The target is a DksA C4-type domain-containing protein from Prosthecobacter.

Target sequence: MTDTDLSTKYTRVVKTSLGQWVQAMVVKEPLAITPQIHWKGVGRMLPVRALPENVEQARRAALKDRRFFRHCERCNEVRPVSLILEAGVCMDCIHKMQAVAA

Starting minibinder sequence: NNSGSLAALKRRAMAHLKYTTFNLILLIAEYKKKGNARGVRRAQRAVRRFREKMIAEMRALGLMTPSDEEEDEAEYRRLLRRALSQ

Co-folded model of the target and the binder:
């Protein structure tokens, strides 16, 4: 999976009359039976007429914002901080543990 | 009339508790085998916090009997002991 694929999964762009805002995924209660997905803005709102390449650059920059994203210590992929457990391992890795052990 | 729905919710909640507990214990075992003491400590905290919150939620929903808790806790302790013996 490329960085572009990851950016589309964990980020989004909200377009409003006031501008374009890159948002990062924040999962509330990630270990609950039904986790709640929220979206929080990252950085400054871009102009309404921001070029697509500038928006994409802002999206890639958001993936580097340590307030919202970190690398999983096991798979080394960028993940929302909210999907990385205190153990430093992301939910995807946890999900795969039994498949590896089998 | 809601008994089927409640039973389905209980099955899903119990599966989630057991599945996630087991996977976190496998992570503990992996860190233990690698000699990563910090990893072991952090993963132990993670499983403890998950279980405390999940069990509290299941109690609040009426999904956890004392017998369920006793059986689950015994299995958890057995698996954890094995992982820490790595």
């Amino acid at each position: 999976m490329t960085d572009t694929d990851l950016s589309t999964k964990y980020t989004r762009v909200v377009k409003t009359s006031l501008g374009q805002w890159v948002q990062a995924m924040v999962v509330k209660e990630p270990l609950a039976i039904t986790p709640q997905i929220h979206w929080k803005g990252v950085g400054r709102m871009l102009p309404v007429r921001a070029l697509p390449e500038n928006v994409e650059q802002a999206r890639r920059a958001a993936l580097k914002d340590r307030r919202f994203f970190r690398h999983c210590e096991r798979c080394n992929e960028v993940r929302p901080v909210s999907l990385i457990l205190e153990a430093g391992v992301c939910m995807d890795c946890i999900h795969k543990m039994q498949a590896v052990a089998a | 009339n809601n008994s089927g729905s409640l039973a389905a919710l209980k099955r899903r909640a119990m599966a989630h508790l057991k599945y996630t507990t087991f996977n976190l214990i496998l992570l503990i075992a992996e860190y233990k085998k690698k000699g990563n003491a910090r990893g072991v400590r952090r993963a132990q905290r993670a499983v403890r916090r998950f279980r405390e919150k999940m069990i509290a939620e299941m109690r609040a929903l009426g999904l956890m009997t004392p017998s369920d808790e006793e059986e689950d806790e015994a299995e958890y302790r057995r698996l954890l002991r094995r992982a820490l013996s790595q």

All structures and binding outcomes here are computed predictions, not experimental measurements.

## Variant 1: Phe22Lys

Problem: Phe22, in the binder's first helix, rests against target Gln98. Would Phe22Lys be predicted to bind better or worse than its parent, the best design so far?

Solution: Better, in the prediction, so this variant becomes the parent. Lys22 makes no lasting contact with the target in this model, leaving the gain unexplained.

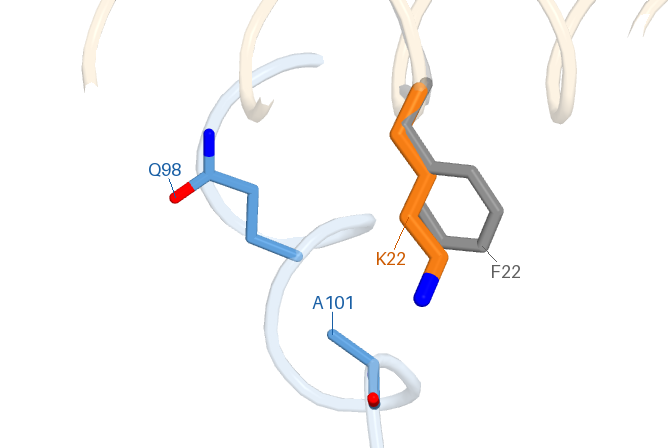
Phe22Lys near target Gln98 and Ala101, with the old side chain gray, the new one orange and target residues blue. In every panel, a dashed line is a polar contact in that particular model; the text goes by what most predictions agree on, which may be fewer bonds.

## Variant 2: Thr20Ser and Leu26Phe

Problem: In the binder's first helix, Thr20 grazes target Leu31 and Leu26 lies against target Met97. Do Thr20Ser and Leu26Phe together reduce the predicted hold?

Solution: Yes, the predicted hold is greatly reduced, and the parent stays. The variant cannot be placed reliably on the target. Phenylalanine may crowd target Met97, but either edit could be responsible.

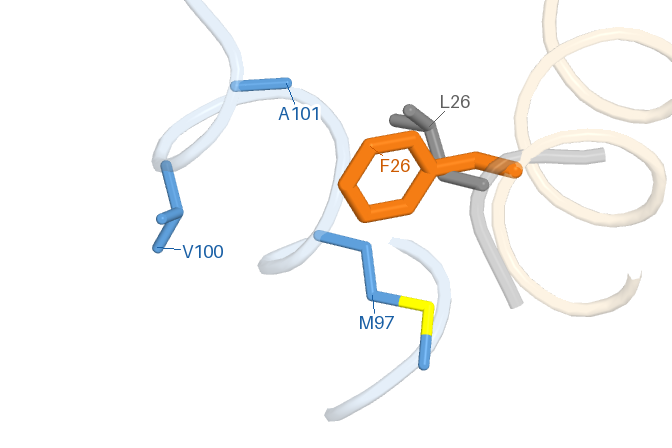
Leu26Phe with target Met97, Val100 and Ala101.

## Variant 3: Leu24Phe and Ser67Lys

Problem: Binder Leu24, in the first helix, brushes target Leu85 and Ile94, while binder Ser67, in the third, has no regular target partner. Do Leu24Phe and Ser67Lys give better predicted affinity?

Solution: Yes, predicted affinity improves, and both edits carry forward. Phe24 nestles against target Leu31, Leu85 and Ile94, while Lys67 stays out of the interface. The ring probably fills this hydrophobic patch better, though the edits are not tested separately here.

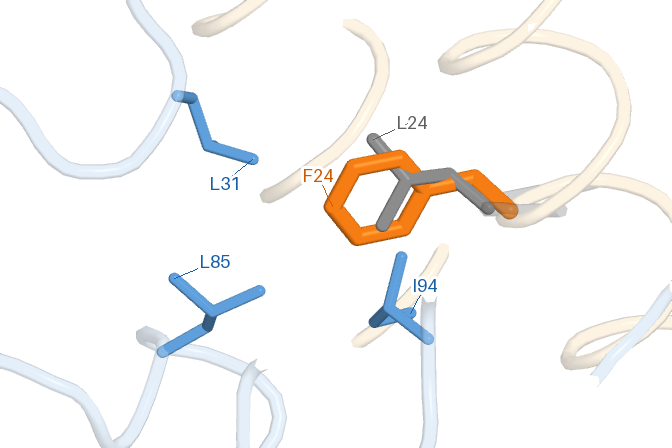
Leu24Phe with target Leu31, Leu85 and Ile94.

## Variant 4: Phe24Ile

Problem: Binder Phe24 now spans target Leu31, Leu85 and Ile94. True or false: Phe24Ile is predicted to bind less tightly than the parent.

Solution: True, predicted binding weakens, so Phe24 stays. Ile24 reaches target Leu85 and Ile94 but misses Leu31, and binder Tyr19 loses a hydrogen bond to the backbone of target Gln98. This position seems to need reach as well as hydrophobicity.

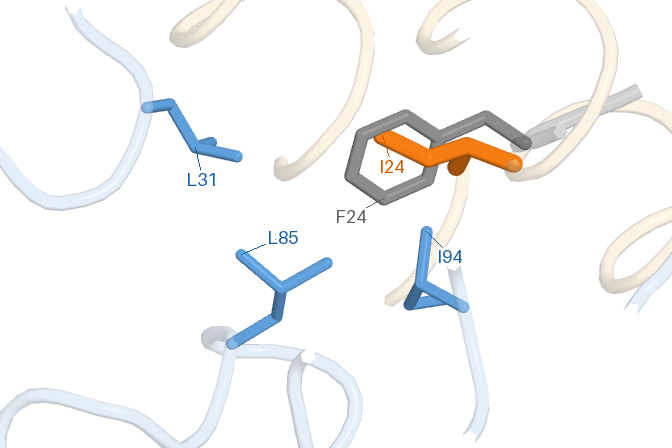
Phe24Ile with target Leu31, Leu85 and Ile94.

## Variant 5: Lys22Ser and Ala43Tyr

Problem: In the current parent, Lys22 leans on target Gln98, and second-helix Ala43 skims target Ala87. True or false: Lys22Ser with Ala43Tyr changes predicted binding very little.

Solution: False; predicted binding deteriorates, and neither edit is kept. Ser22 hydrogen-bonds to target Gln98. Tyr43 lies against target Ala87 and Val89, hydrogen-bonding to their backbones and to Glu73. Other bonds also form, but binder Arg45 loses its salt bridge to target Glu86, and binder Tyr19 its bond to target Gln98. The losses may outweigh the gains, though neither edit can be singled out.

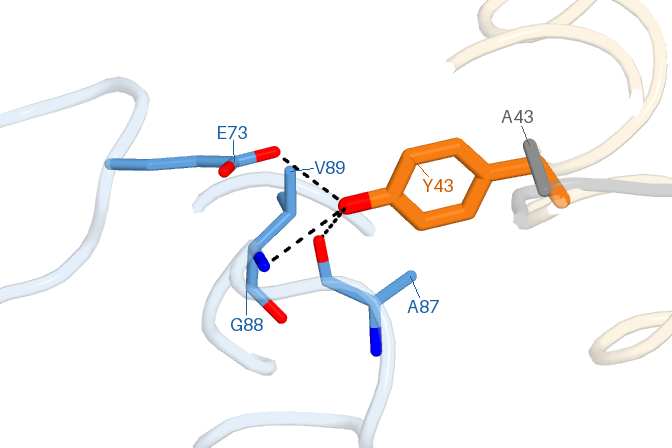
Ala43Tyr with target Glu73, Ala87, Gly88 and Val89.

## Variant 6: Phe50Trp

Problem: Phe50, in the binder's second helix, sits against target Leu31. Would Phe50Trp be predicted to bind better or worse than the parent?

Solution: Worse, as modelled, so Phe50 remains. Trp50 keeps that contact and adds a hydrogen bond to the backbone of target Leu31. However, binder Glu57 now lies close to target Glu29, and repulsion between these negative charges may explain the loss.

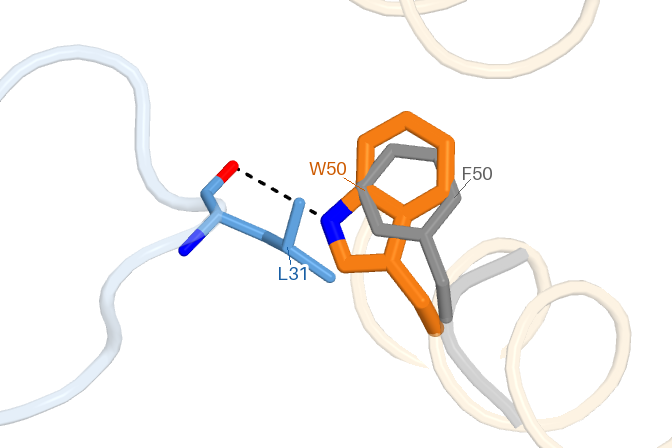
Phe50Trp beside target Leu31.

## Variant 7: Asn23Trp

Problem: Binder Asn23, in the first helix, fits against target Ile94, Met97 and Gln98, hydrogen-bonding to Gln98 and the Ile94 backbone. Does Asn23Trp loosen the predicted hold?

Solution: Yes, the predicted hold is far weaker, and Asn23 stays. Trp23 contacts target Ile94, His95 and Gln98 but makes neither hydrogen bond. Binder Tyr19 also loses target Gln98, and binder Phe24 loses target Ile94. The bulky ring probably both removes a polar anchor and disturbs its neighbours.

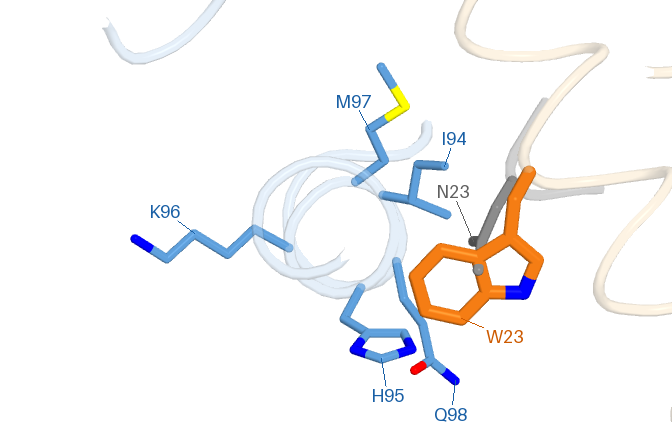
Asn23Trp with target Ile94, His95, Lys96, Met97 and Gln98.

## Variant 8: Gln44Arg

Problem: Gln44, in the binder's second helix, has no consistent contact with the target. Does Gln44Arg give better predicted affinity?

Solution: No, predicted affinity is about equal, and the parent stays. Arg44 finds no target partner either, which is probably why the added charge matters little.

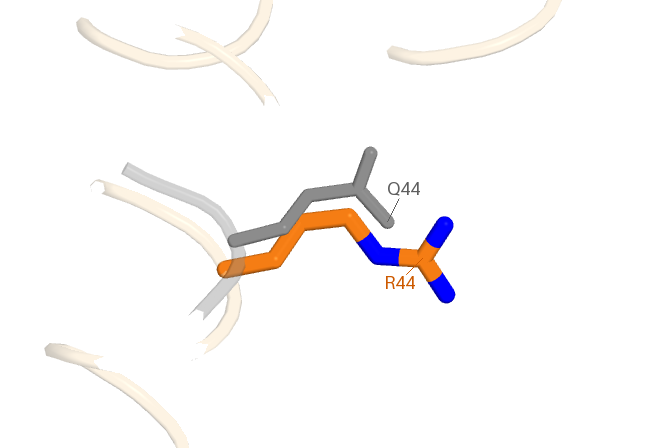
Gln44Arg, with no target residue near enough to draw.

## Variant 9: His16Phe and Arg42Tyr

Problem: Binder His16, in the first helix, hydrogen-bonds to the backbone of target Leu31 and touches target Ala32 and Ile33. Binder Arg42, in the second, meets the target through a salt bridge to Glu73, a hydrogen bond to the Glu86 backbone and contact with Ala87. True or false: His16Phe with Arg42Tyr is predicted to bind less tightly.

Solution: True, predicted binding is far weaker, and both edits are dropped. No dependable bound arrangement emerges. Phenylalanine lacks histidine's hydrogen-bonding nitrogens and tyrosine lacks arginine's charge, so either edit or both could contribute.

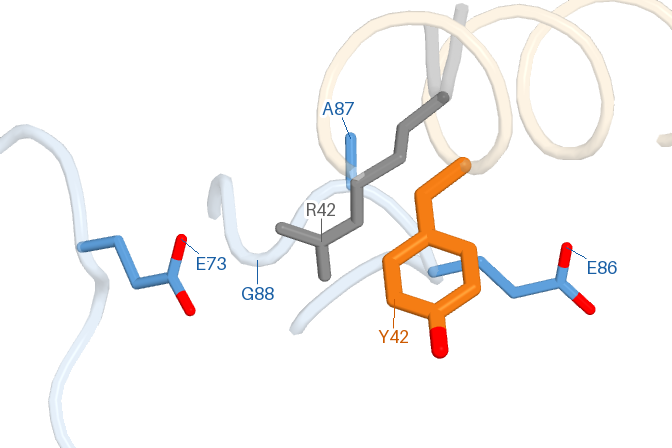
Arg42Tyr with target Glu73, Glu86, Ala87 and Gly88.

## Variant 10: His16Gln

Problem: Binder His16 lies along the target loop of Leu31, Ala32 and Ile33, bonding to its backbone. True or false: His16Gln changes predicted binding very little.

Solution: False; predicted binding worsens, so His16 stays. Gln16 leaves the loop and only brushes target His95. Binder Glu57 and Asn23 gain hydrogen bonds to the target backbone, but these apparently cannot replace histidine's fit against the loop.

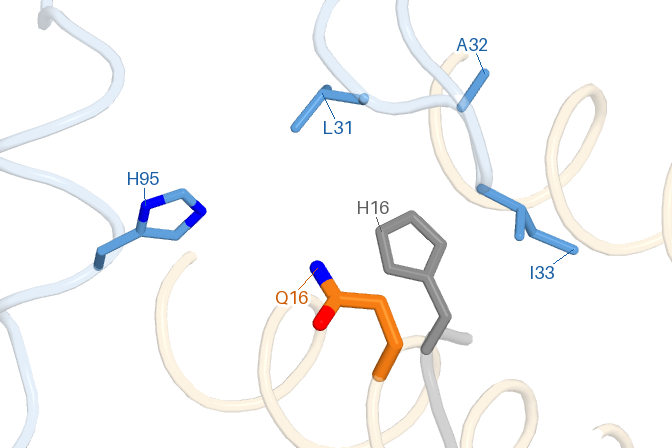
His16Gln with target Leu31, Ala32, Ile33 and His95.

## Variant 11: Arg49Lys

Problem: Arg49, in the binder's second helix, lies against target Glu86 in a salt bridge. Would Arg49Lys be expected to bind better or worse?

Solution: Neither; predicted binding is about the same, and the parent keeps Arg49. Lys49 preserves both the contact and the salt bridge, suggesting that either positive side chain serves.

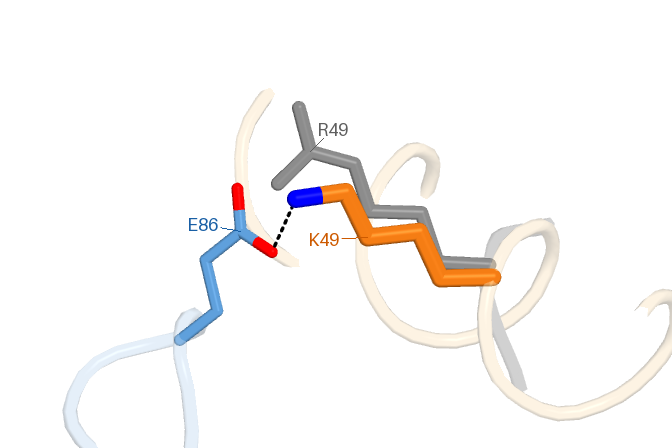
Arg49Lys beside target Glu86.

## Variant 12: Tyr31Phe

Problem: Tyr31, in the binder's first helix, lightly contacts target Ala87 and Val89. Does Tyr31Phe reduce the predicted hold?

Solution: No, the predicted hold is essentially unaffected, and Tyr31 stays. Phe31 just grazes target Val89. The tyrosine hydroxyl appears to contribute little in this parent.

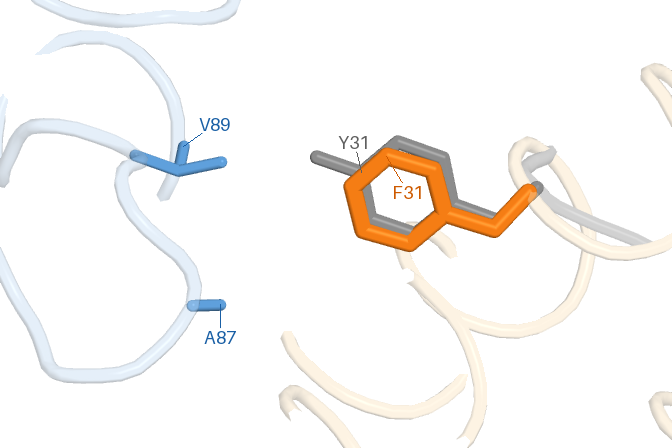
Tyr31Phe with target Ala87 and Val89.

## Variant 13: Ala46Arg

Problem: Ala46, in the binder's second helix, only just reaches target Glu86 and Ala87. Does Ala46Arg give better predicted affinity?

Solution: No, predicted affinity is much poorer, and Ala46 stays. The variant's position on the target is uncertain. Despite the nearby negative charge, there may be too little room for arginine.

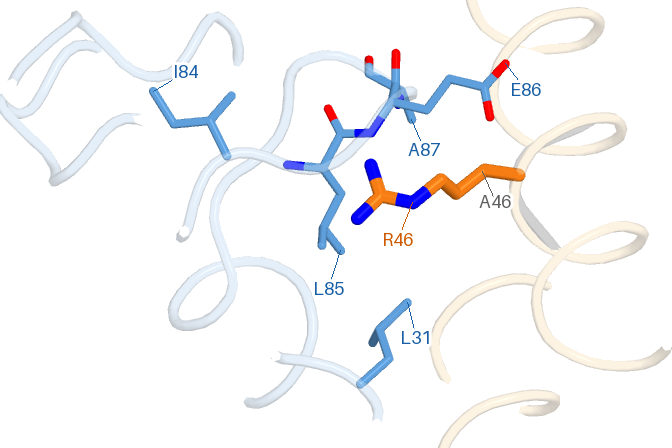
The Ala46Arg variant laid onto the parent's pose, with target Leu31, Ile84, Leu85, Glu86 and Ala87.

## Variant 14: Phe24Met and Lys53Asn

Problem: Binder Phe24 covers target Leu31, Leu85 and Ile94, while binder Lys53, in the second helix, forms a salt bridge with target Glu29. True or false: Phe24Met with Lys53Asn is predicted to bind less tightly.

Solution: True, modelled binding is weaker, and the parent stays. Met24 merely skims target Leu31 and Leu85, and Asn53 has no lasting target partner. Binder His16 loses target Ala32 and Ile33, although binder Ala13 and Glu57 pick up the latter. Thinner packing, the missing salt bridge or both may be the cause.

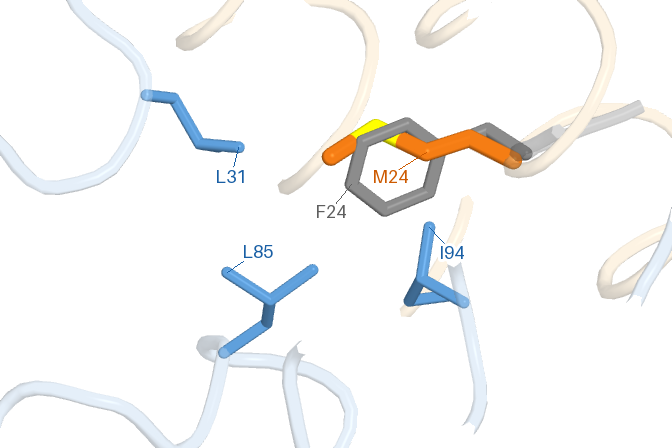
Phe24Met with target Leu31, Leu85 and Ile94.

## Variant 15: Thr20Tyr

Problem: Thr20, in the binder's first helix, makes glancing contact with target Leu31. True or false: Thr20Tyr changes predicted binding very little.

Solution: False; predicted binding improves, and this variant becomes the parent. Tyr20 settles against target Leu31, Met91, Ile94 and His95. Binder Tyr19 trades its bond to the backbone of target Gln98 for contact and a hydrogen bond with target His95. The new ring probably fills space between the target's loop and helix that threonine leaves empty.

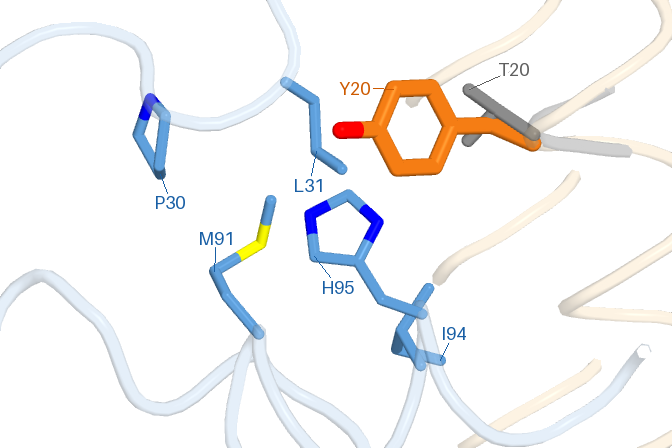
Thr20Tyr with target Pro30, Leu31, Met91, Ile94 and His95.

## Variant 16: Lys22Gln and Leu27Arg

Problem: In the binder's first helix, Lys22 rests on target Gln98, and Leu27 on target Val89 and Met97. Would Lys22Gln with Leu27Arg be predicted to bind better or worse?

Solution: Far worse, by prediction, and neither edit is kept. The complex cannot be modelled reliably. Placing arginine's charge against hydrophobic residues is a plausible cause, but its effect cannot be separated from that of Lys22Gln.

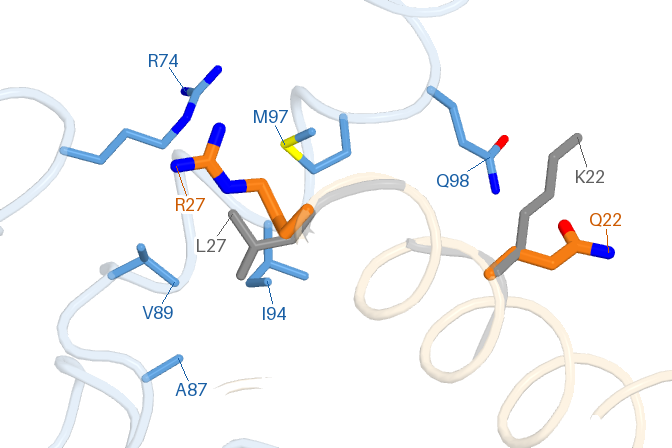
The variant with Leu27Arg and Lys22Gln laid onto the parent's pose, with target Arg74, Ala87, Val89, Ile94, Met97 and Gln98.

## Variant 17: Ala46Arg

Problem: The parent now carries Tyr20, and its Ala46 still brushes target Glu86 and Ala87. Does Ala46Arg give better predicted affinity in this setting?

Solution: No, predicted affinity is poorer, so Ala46 stays. This time Arg46 lies against target Glu86, but binder Arg38 and Arg45 lose their salt bridges to target Glu73 and Glu86, respectively. Both attempts fit the idea that arginine crowds this site.

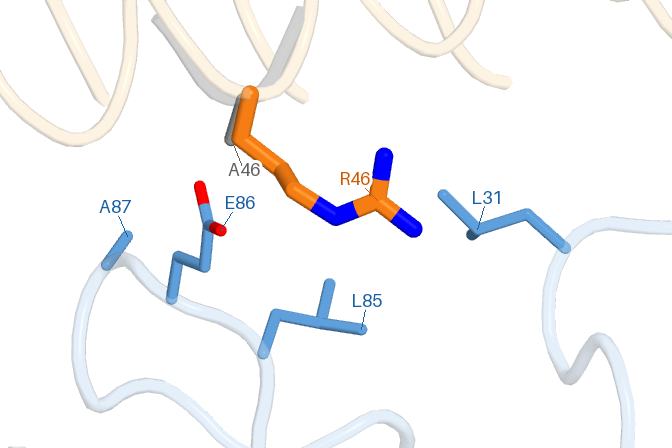
Ala46Arg with target Leu31, Leu85, Glu86 and Ala87.

## Variant 18: His16Tyr

Problem: Binder His16 still bonds to the backbone of target Leu31 and touches target Ala32 and Ile33. Does His16Tyr give better predicted affinity than the parent has?

Solution: No, computed affinity falls, and His16 remains. Tyr16 contacts all three target residues and hydrogen-bonds to the Leu31 and Ala32 backbones. Binder Tyr20 and Tyr31 also gain hydrogen bonds, while binder Tyr19 loses its bond to target His95. These contacts do not readily explain the decline.

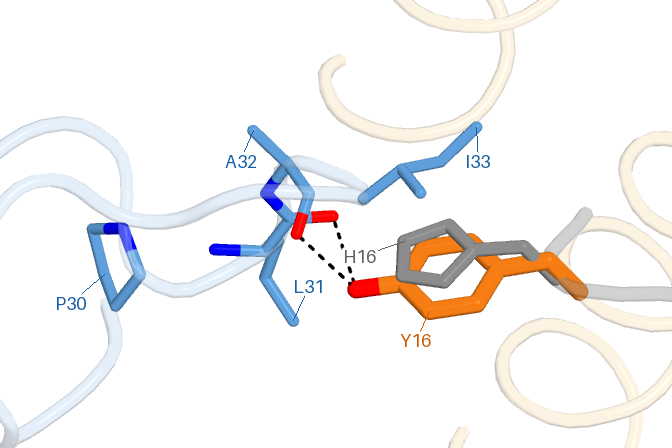
His16Tyr with target Pro30, Leu31, Ala32 and Ile33.

## What the predictions favor

The best design is variant 15, carrying Thr20Tyr, Phe22Lys, Leu24Phe and Ser67Lys. It is predicted to bind far better than the starting design, with a confidently modelled interface.

Final sequence: NNSGSLAALKRRAMAHLKYYTKNFILLIAEYKKKGNARGVRRAQRAVRRFREKMIAEMRALGLMTPKDEEEDEAEYRRLLRRALSQ

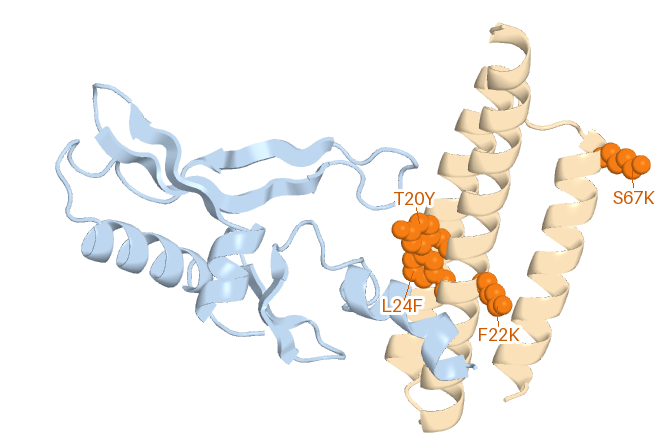
The whole final complex, with the target pale blue, the binder pale orange and side chains that differ from the start as orange spheres.

The predictions favor aromatic rings at binder positions 20 and 24, where tyrosine and phenylalanine together cover target Leu31, Leu85, Met91, Ile94 and His95. Binder Leu26 and Leu27 extend the hydrophobic contact around target Met97, while binder Phe50 and Met54 meet target Leu31 and Ile33.

Beside this core, they favor compact polar side chains that bond to the target backbone: histidine at binder position 16 and asparagine at 23. Target Glu73 and Glu86 are matched by positive charges at binder positions 38, 42, 45 and 49, with lysine serving about as well as arginine at 49. Binder Glu30 pairs with target Arg74. Lysine is preferred to phenylalanine at binder position 22, for reasons the contacts leave unclear.

The predictions argue against giving up the binder's Phe24 ring, replacing His16 or Asn23, enlarging Phe50 to tryptophan, or putting arginine at 46 and possibly 27. Extra hydrogen bonds alone do not ensure better predicted binding. This target appears to reward filling its hydrophobic patch while keeping the surrounding polar anchors and salt bridges in place.